A histidine on one helix of NADH dehydrogenase subunit E, from Acidobacteriota, sits amid the site considered here, with tyrosines, a methionine and a phenylalanine lining the surrounding surface. This protein is the target, and the starting design is a helical minibinder of 64 residues. All structures and binding effects described here are computed, not measured.

Target sequence: MPTFADVLTPEFDRQADAIIARYPQKRSAILPLLHLVQNACNYVPEDGMRFIAKKLGLNMNDVYETLTFYSMLFTEPIGTYHIQLCRTISCYLCGAPQIREHLEKRLGIRPGQKTPDGRFRLSEVECIGACSAAPAMQINFDFHEHLTPEKVDAILDALP

Starting binder: GHHHRRSRIRALIREHIELMANKPEEQLSEEEARLLFGMSKEQFARLSPRQRRRRIARYYARRR

Each mutant is made from the working design, the best binder so far, and compared with it. Substitutions always refer to the binder.

## Mutant 1: I13L and E32M

Ile13, in the binder's helix 1, packs on target Leu31 and Tyr70, while Glu32, in helix 2, forms a salt bridge with target Arg22. With I13L and E32M, predicted affinity increases, and both are kept. Leu13 retains the same partners, and Met32 trades the salt bridge for packing on target His35. That nonpolar contact may be worth more than an exposed ion pair, but either substitution could be responsible.

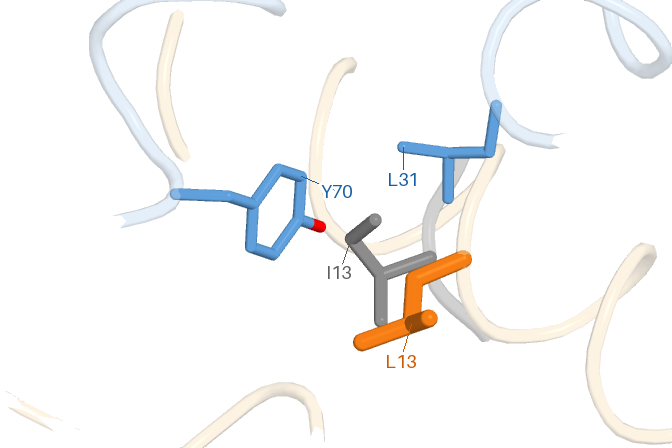
I13L is shown beside target Leu31 and Tyr70, with the old side chain gray, the new one orange and target residues blue. Throughout, dashed lines are the polar contacts of just the one model drawn; the text counts only contacts that most of the models share.

## Mutant 2: L35F

L35F replaces a helix 2 leucine that packs on target Phe141 and makes a backbone hydrogen bond to target Gln138. Predicted affinity decreases. Phe35 still meets Phe141 but lacks the hydrogen bond, perhaps because the bulkier ring holds the backbone away.

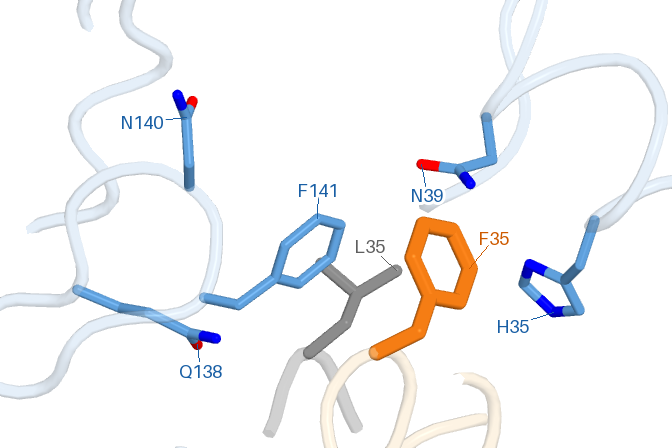
L35F is shown with target His35, Gln138 and Phe141.

## Mutant 3: L13Y and L19F

L13Y and L19F put rings into helix 1, where Leu13 touches target Leu31 and Tyr70, and Leu19 touches target Arg22 and Tyr23. The pair decreases predicted affinity. No reliable pose emerges, so crowding by either ring is only a guess.

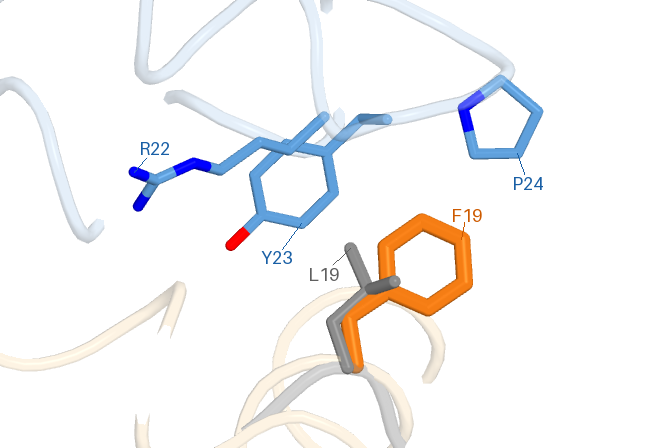
L19F is shown with target Arg22, Tyr23 and Pro24.

## Mutant 4: L13M

L13M changes only the leucine lying against target Leu31 and Tyr70. Again, predicted affinity decreases. Met13 keeps both partners, but binder Arg6 leaves target Phe69, and binder Ile9 leaves target Glu65. The longer, more flexible chain may seat helix 1 less well.

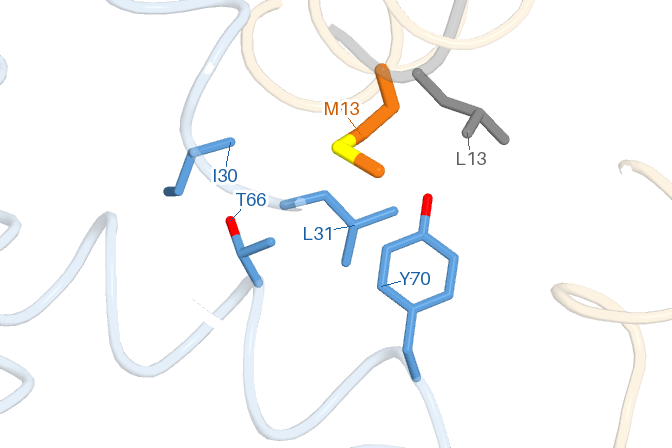
L13M is shown with target Leu31 and Tyr70.

## Mutant 5: Q27Y and L36F

Q27Y alters a loop glutamine resting on target Arg22, and L36F a helix 2 leucine that only grazes target His35. Predicted affinity increases, and this becomes the working design. Tyr27 packs on target Arg22 and Tyr23 and hydrogen bonds to the Arg22 backbone. Phe36 settles on His35 as binder Met32 loses that contact. Tyrosine's pairing of a broad ring with a hydroxyl plausibly helps, though its share is not isolated.

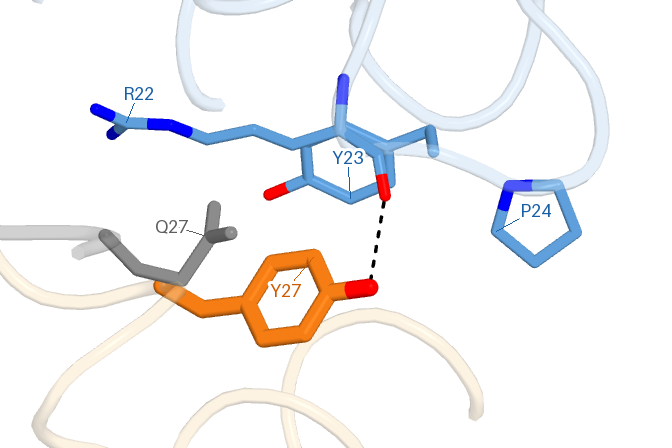
Q27Y is shown with target Arg22, Tyr23 and Pro24.

## Mutant 6: I9L

Ile9, in helix 1, packs on target Glu65, Thr66, Phe69 and Tyr70. The substitution I9L increases predicted affinity and is carried forward. Leu9 packs on Thr66 and Phe69 and makes a backbone hydrogen bond with Tyr70, while binder Leu12 gains target Ile30 and Leu31. Leucine branches farther from the backbone than its isomer and favors helices more, which may let this helix sit better.

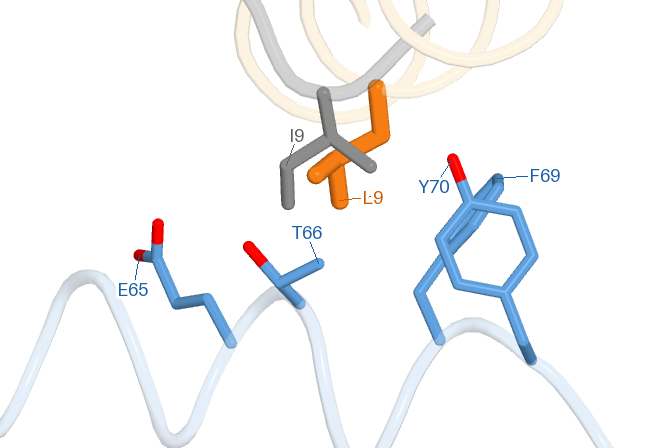
I9L is shown with target Glu65, Thr66, Phe69 and Tyr70.

## Mutant 7: L9W and G38V

L9W enlarges the leucine against target Thr66, Phe69 and Tyr70, and G38V adds a side chain to a loop glycine that brushes target Phe143. Predicted affinity decreases sharply. The complex cannot be placed with confidence. Tryptophan may be too large, or the loop may need glycine's flexibility.

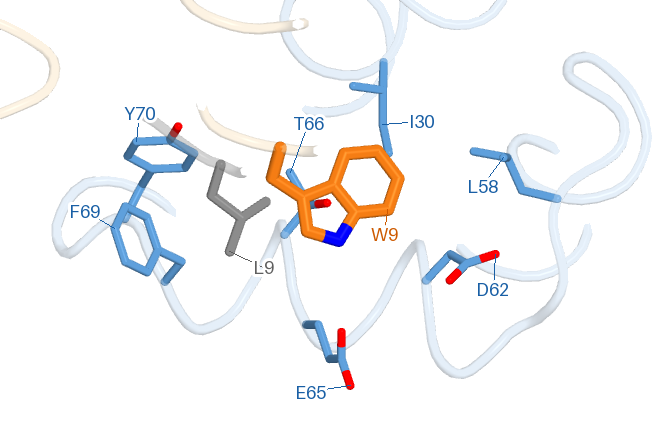
L9W is shown with target Ile30, Thr66, Phe69 and Tyr70.

## Mutant 8: Y27F and L35F

Y27F removes the hydroxyl from the tyrosine bonded to target Arg22, and L35F again replaces the leucine beside target Gln138 and Phe141. A large decrease in predicted affinity follows. Both rings keep the packing, but each position loses its hydrogen bond. L35F alone cost less in an earlier design, which suggests that the hydroxyl matters too.

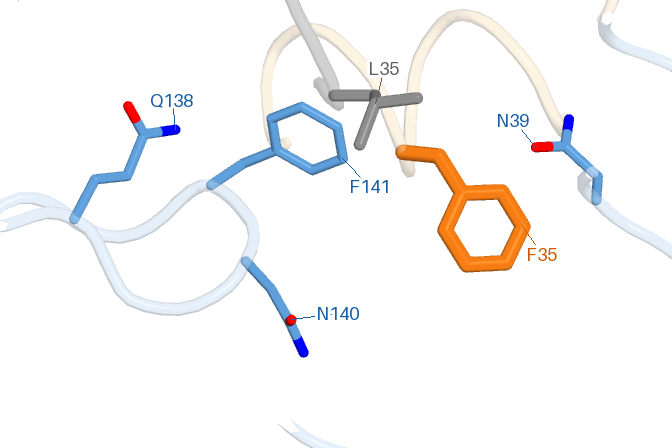
L35F is shown with target Asn39, Gln138 and Phe141.

## Mutant 9: I56G

I56G strips the side chain from a helix 4 residue with no lasting target contact. Predicted affinity decreases greatly. Gly56 makes no steady contact either, but the pose shifts, breaking the hydrogen bonds from binder Leu35 to target Gln138 and from binder Tyr60 to target His35. Isoleucine probably supports the binder's own fold, whereas glycine removes packing and weakens helices.

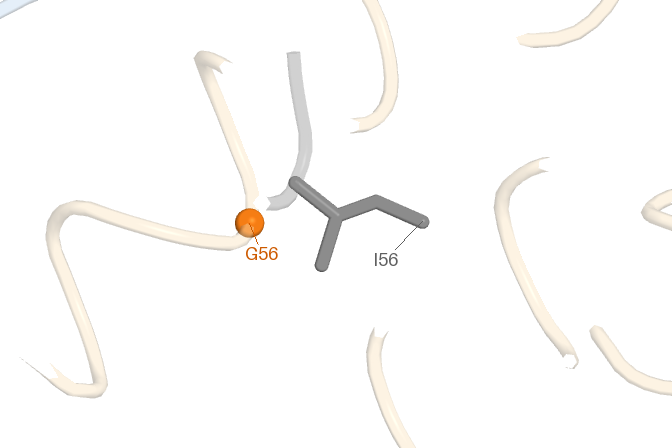
I56G is shown with no target residue near enough to draw.

## Mutant 10: R5L and F37Y

Arg5, in helix 1, lies against target Glu65, and Phe37, in helix 2, skims target Phe143. Together, R5L and F37Y decrease predicted affinity. Leu5 still touches Glu65 and Tyr37 packs on Phe143, but binder Phe36 leaves target His35. Losing a positive charge beside a glutamate is one possible cause.

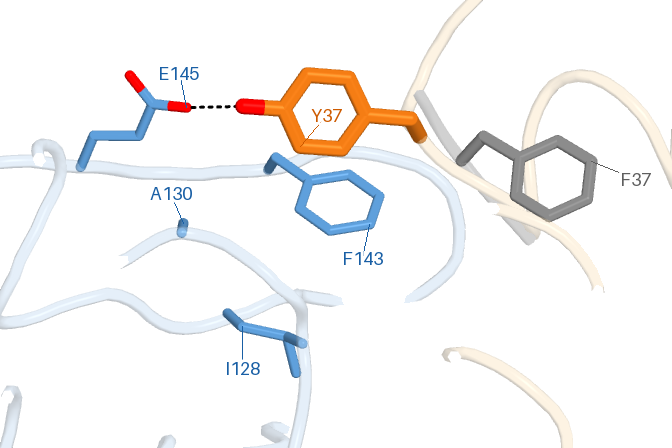
F37Y is shown with target Ile128, Ala130 and Phe143.

## Mutant 11: R6F and A61T

R6F replaces a helix 1 arginine packed on target Phe69, and A61T a helix 4 alanine with no consistent target partner. Here predicted affinity decreases. Phe6 also packs on Phe69, and Thr61 just reaches target Ser71. These contacts do not explain the loss.

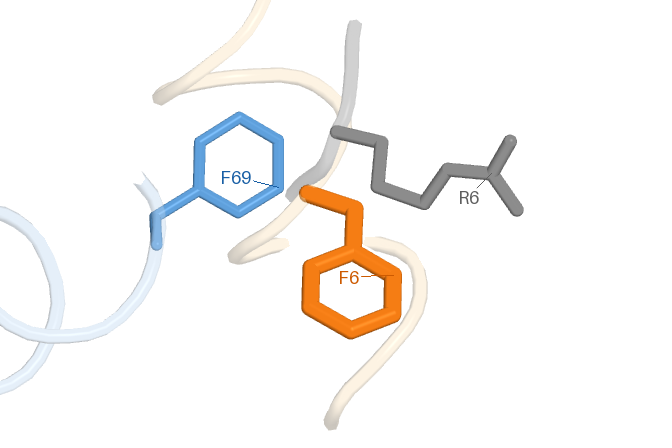
R6F is shown with target Phe69.

## Mutant 12: L19Y and F36M

L19Y changes the leucine on target Tyr23, and F36M the phenylalanine on target His35. Predicted affinity increases strongly, and both join the working design. Tyr19 covers target Tyr23 and Pro24, while Met36 only brushes target Phe143. Binder Met32 regains His35, binder Glu15 forms a salt bridge with target Arg27, and binder Glu31 hydrogen bonds to target Asn39. Aromatic rings pack well on proline, and removing Phe36 may make room for Met32, but the effects cannot be separated.

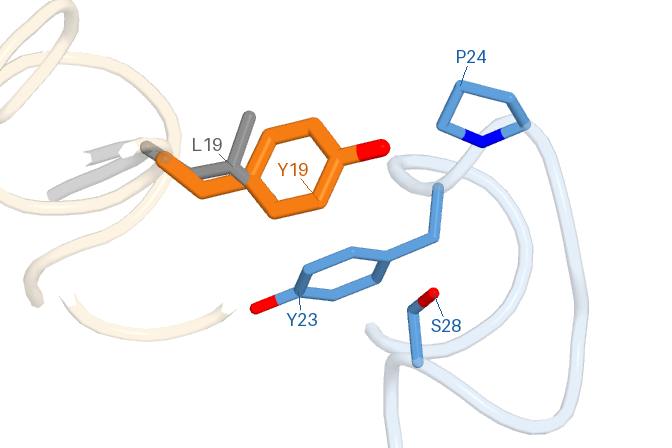
L19Y is shown with target Tyr23, Pro24 and Ser28.

## Mutant 13: E26D and Y27G

E26D shortens a loop glutamate that hardly touches target Arg22, and Y27G removes the ring lying on target Arg22 and Tyr23. The result is a steep decrease in predicted affinity. Asp26 gains a salt bridge with Arg22, but Gly27 loses tyrosine's hydrogen bond and nearly all its packing. The ion pair apparently cannot make up for them.

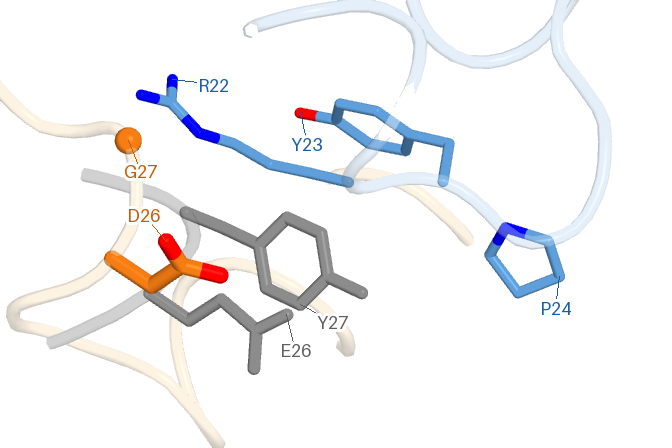
Y27G and E26D are shown with target Arg22, Tyr23 and Pro24.

## Mutant 14: L9M and F37Y

Leu9 now touches target Glu65, Thr66, Phe69 and Tyr70, and Phe37 remains at the edge of target Phe143. With L9M and F37Y, predicted affinity decreases. Met9 loses Glu65, Tyr37 makes little contact, and binder Tyr60 leaves target Met72. Methionine may fit less snugly, although F37Y, shared with mutant 10, could also be at fault.

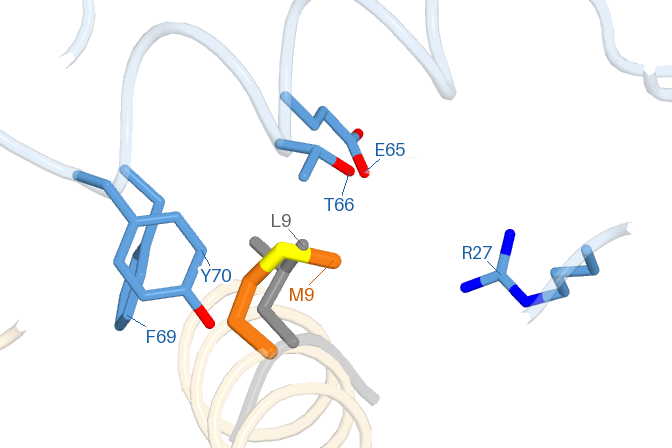
L9M is shown with target Glu65, Thr66, Phe69 and Tyr70.

## Mutant 15: R5Q and L12F

R5Q neutralizes the arginine now forming a salt bridge with target Glu65, and L12F enlarges the helix 1 leucine on target Ile30. Predicted affinity decreases substantially. Both new residues keep the packing, but the salt bridge disappears, as does the hydrogen bond from binder Arg34 to the backbone of target Phe141. Lost charge would also fit mutant 10, though the ring's bulk may contribute.

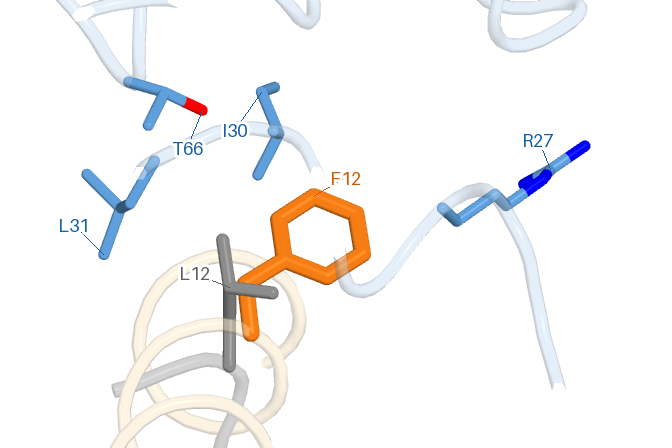
L12F is shown with target Arg27, Ile30, Leu31 and Thr66.

## Mutant 16: R58N and Y59R

In helix 4, Arg58 has no stable target contact, while Tyr59 packs on target His35 and Met72. R58N and Y59R together greatly decrease predicted affinity. The binder shifts, both new residues touch the target only lightly, and binder Leu9 loses target Phe69 and Tyr70. A flexible, charged arginine is probably a poor replacement for the flat ring.

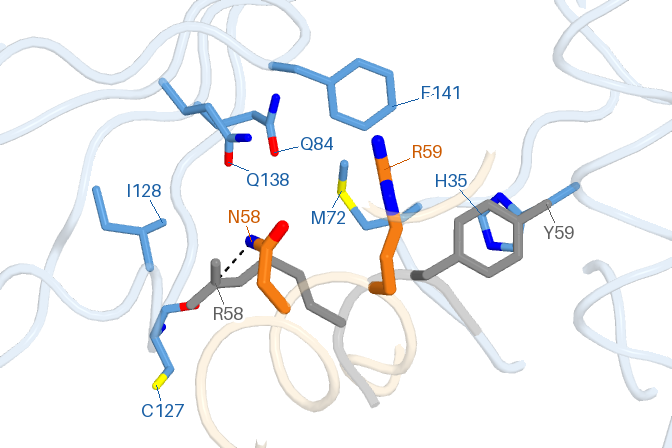
Y59R and R58N are shown with target His35, Met72 and Phe141, with the old binder laid onto the new pose.

## Mutant 17: Y60E

Tyr60, in helix 4, hydrogen bonds to target His35 and packs on it and on target Tyr70 and Met72. With Y60E alone, predicted affinity decreases sharply. No dependable pose remains to inspect, but glutamate likely removes the ring's packing while pushing a charge into a largely nonpolar patch.

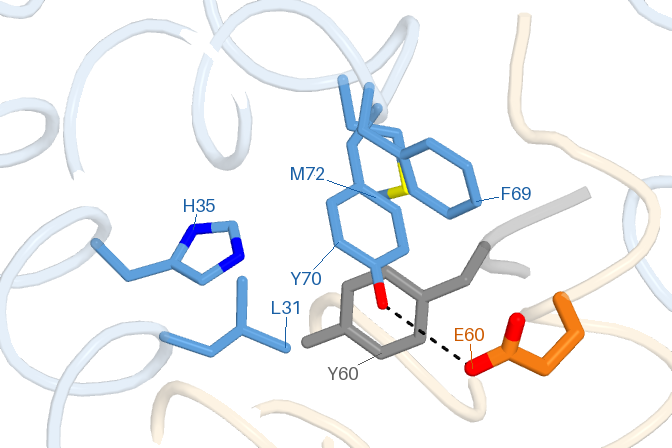
Y60E is shown with target His35, Tyr70 and Met72.

## Mutant 18: E31Q and R58S

E31Q changes a helix 2 glutamate that hydrogen bonds to target Asn39 and packs on target Phe141, while R58S shortens the arginine lacking a steady partner. Predicted affinity is essentially unchanged, so the working design stays. Gln31 preserves both interactions, and Ser58 grazes target Cys127. Neither charge seems essential, which points toward Y59R as the main cost in mutant 16.

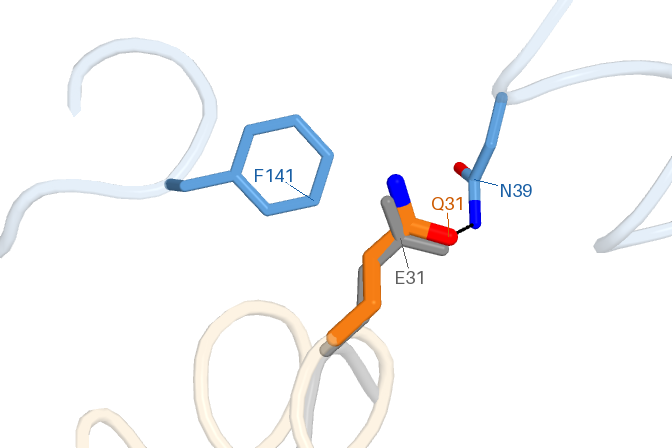
E31Q is shown with target Asn39 and Phe141.

## Mutant 19: L9I and M36F

L9I restores isoleucine against target Glu65, Thr66, Phe69 and Tyr70, and M36F restores phenylalanine where methionine brushes target Phe143. Predicted affinity decreases by a wide margin. Ile9 keeps the same partners, but Phe36 takes target His35 as binder Met32 loses it, and the hydrogen bonds to target Asn39 and Phe141 vanish. This fits both the earlier preference for Leu9 and a competition between binder positions 32 and 36.

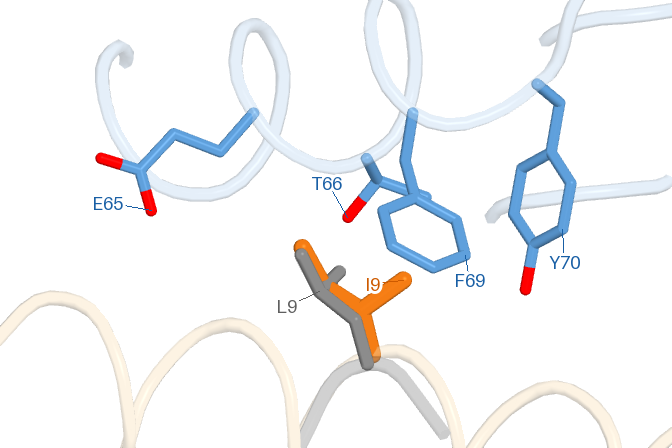
L9I is shown with target Glu65, Thr66, Phe69 and Tyr70.

## What the target wants

The best design overall is mutant 12, which differs from the start by I9L, I13L, L19Y, Q27Y, E32M and L36M. Its predicted affinity is far higher, and its interface is modelled with confidence.

Final binder: GHHHRRSRLRALLREHIEYMANKPEEYLSEEMARLMFGMSKEQFARLSPRQRRRRIARYYARRR

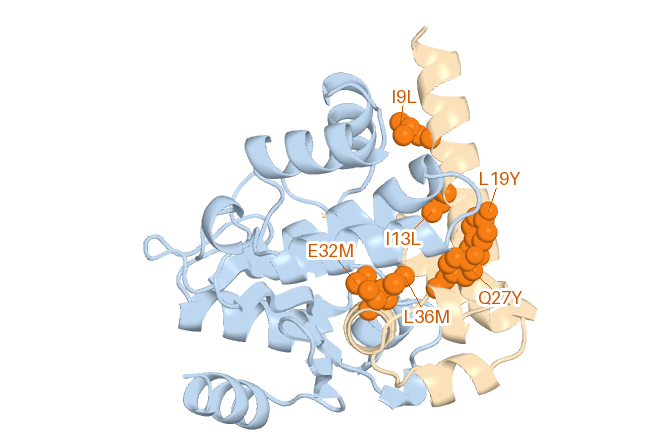
The final complex is shown with the target pale blue, the binder pale orange and the changed side chains as orange spheres.

The predictions favor binder tyrosines at 59 and 60 against target His35 and Met72, and at 19 and 27 around target Arg22, Tyr23 and Pro24. Along helix 1, they favor leucines at 9, 12 and 13 facing target Ile30, Thr66, Phe69 and Tyr70, with Arg5 opposite target Glu65. In helix 2, they favor methionines at 32 and 36, Leu35 beside target Gln138 and Phe141, and a hydrogen-bonding residue at 31, charged or neutral. Binder Arg62 and Arg64 also contact target Ser71, but are never varied.

The predictions disfavor rings at binder positions 9, 12, 13 and 35, charges in place of Tyr59 or Tyr60, and glycine at 27 or 56. The clearest evidence comes from the single substitutions at 9, 13, 35, 56 and 60; preferences drawn from paired substitutions are more tentative.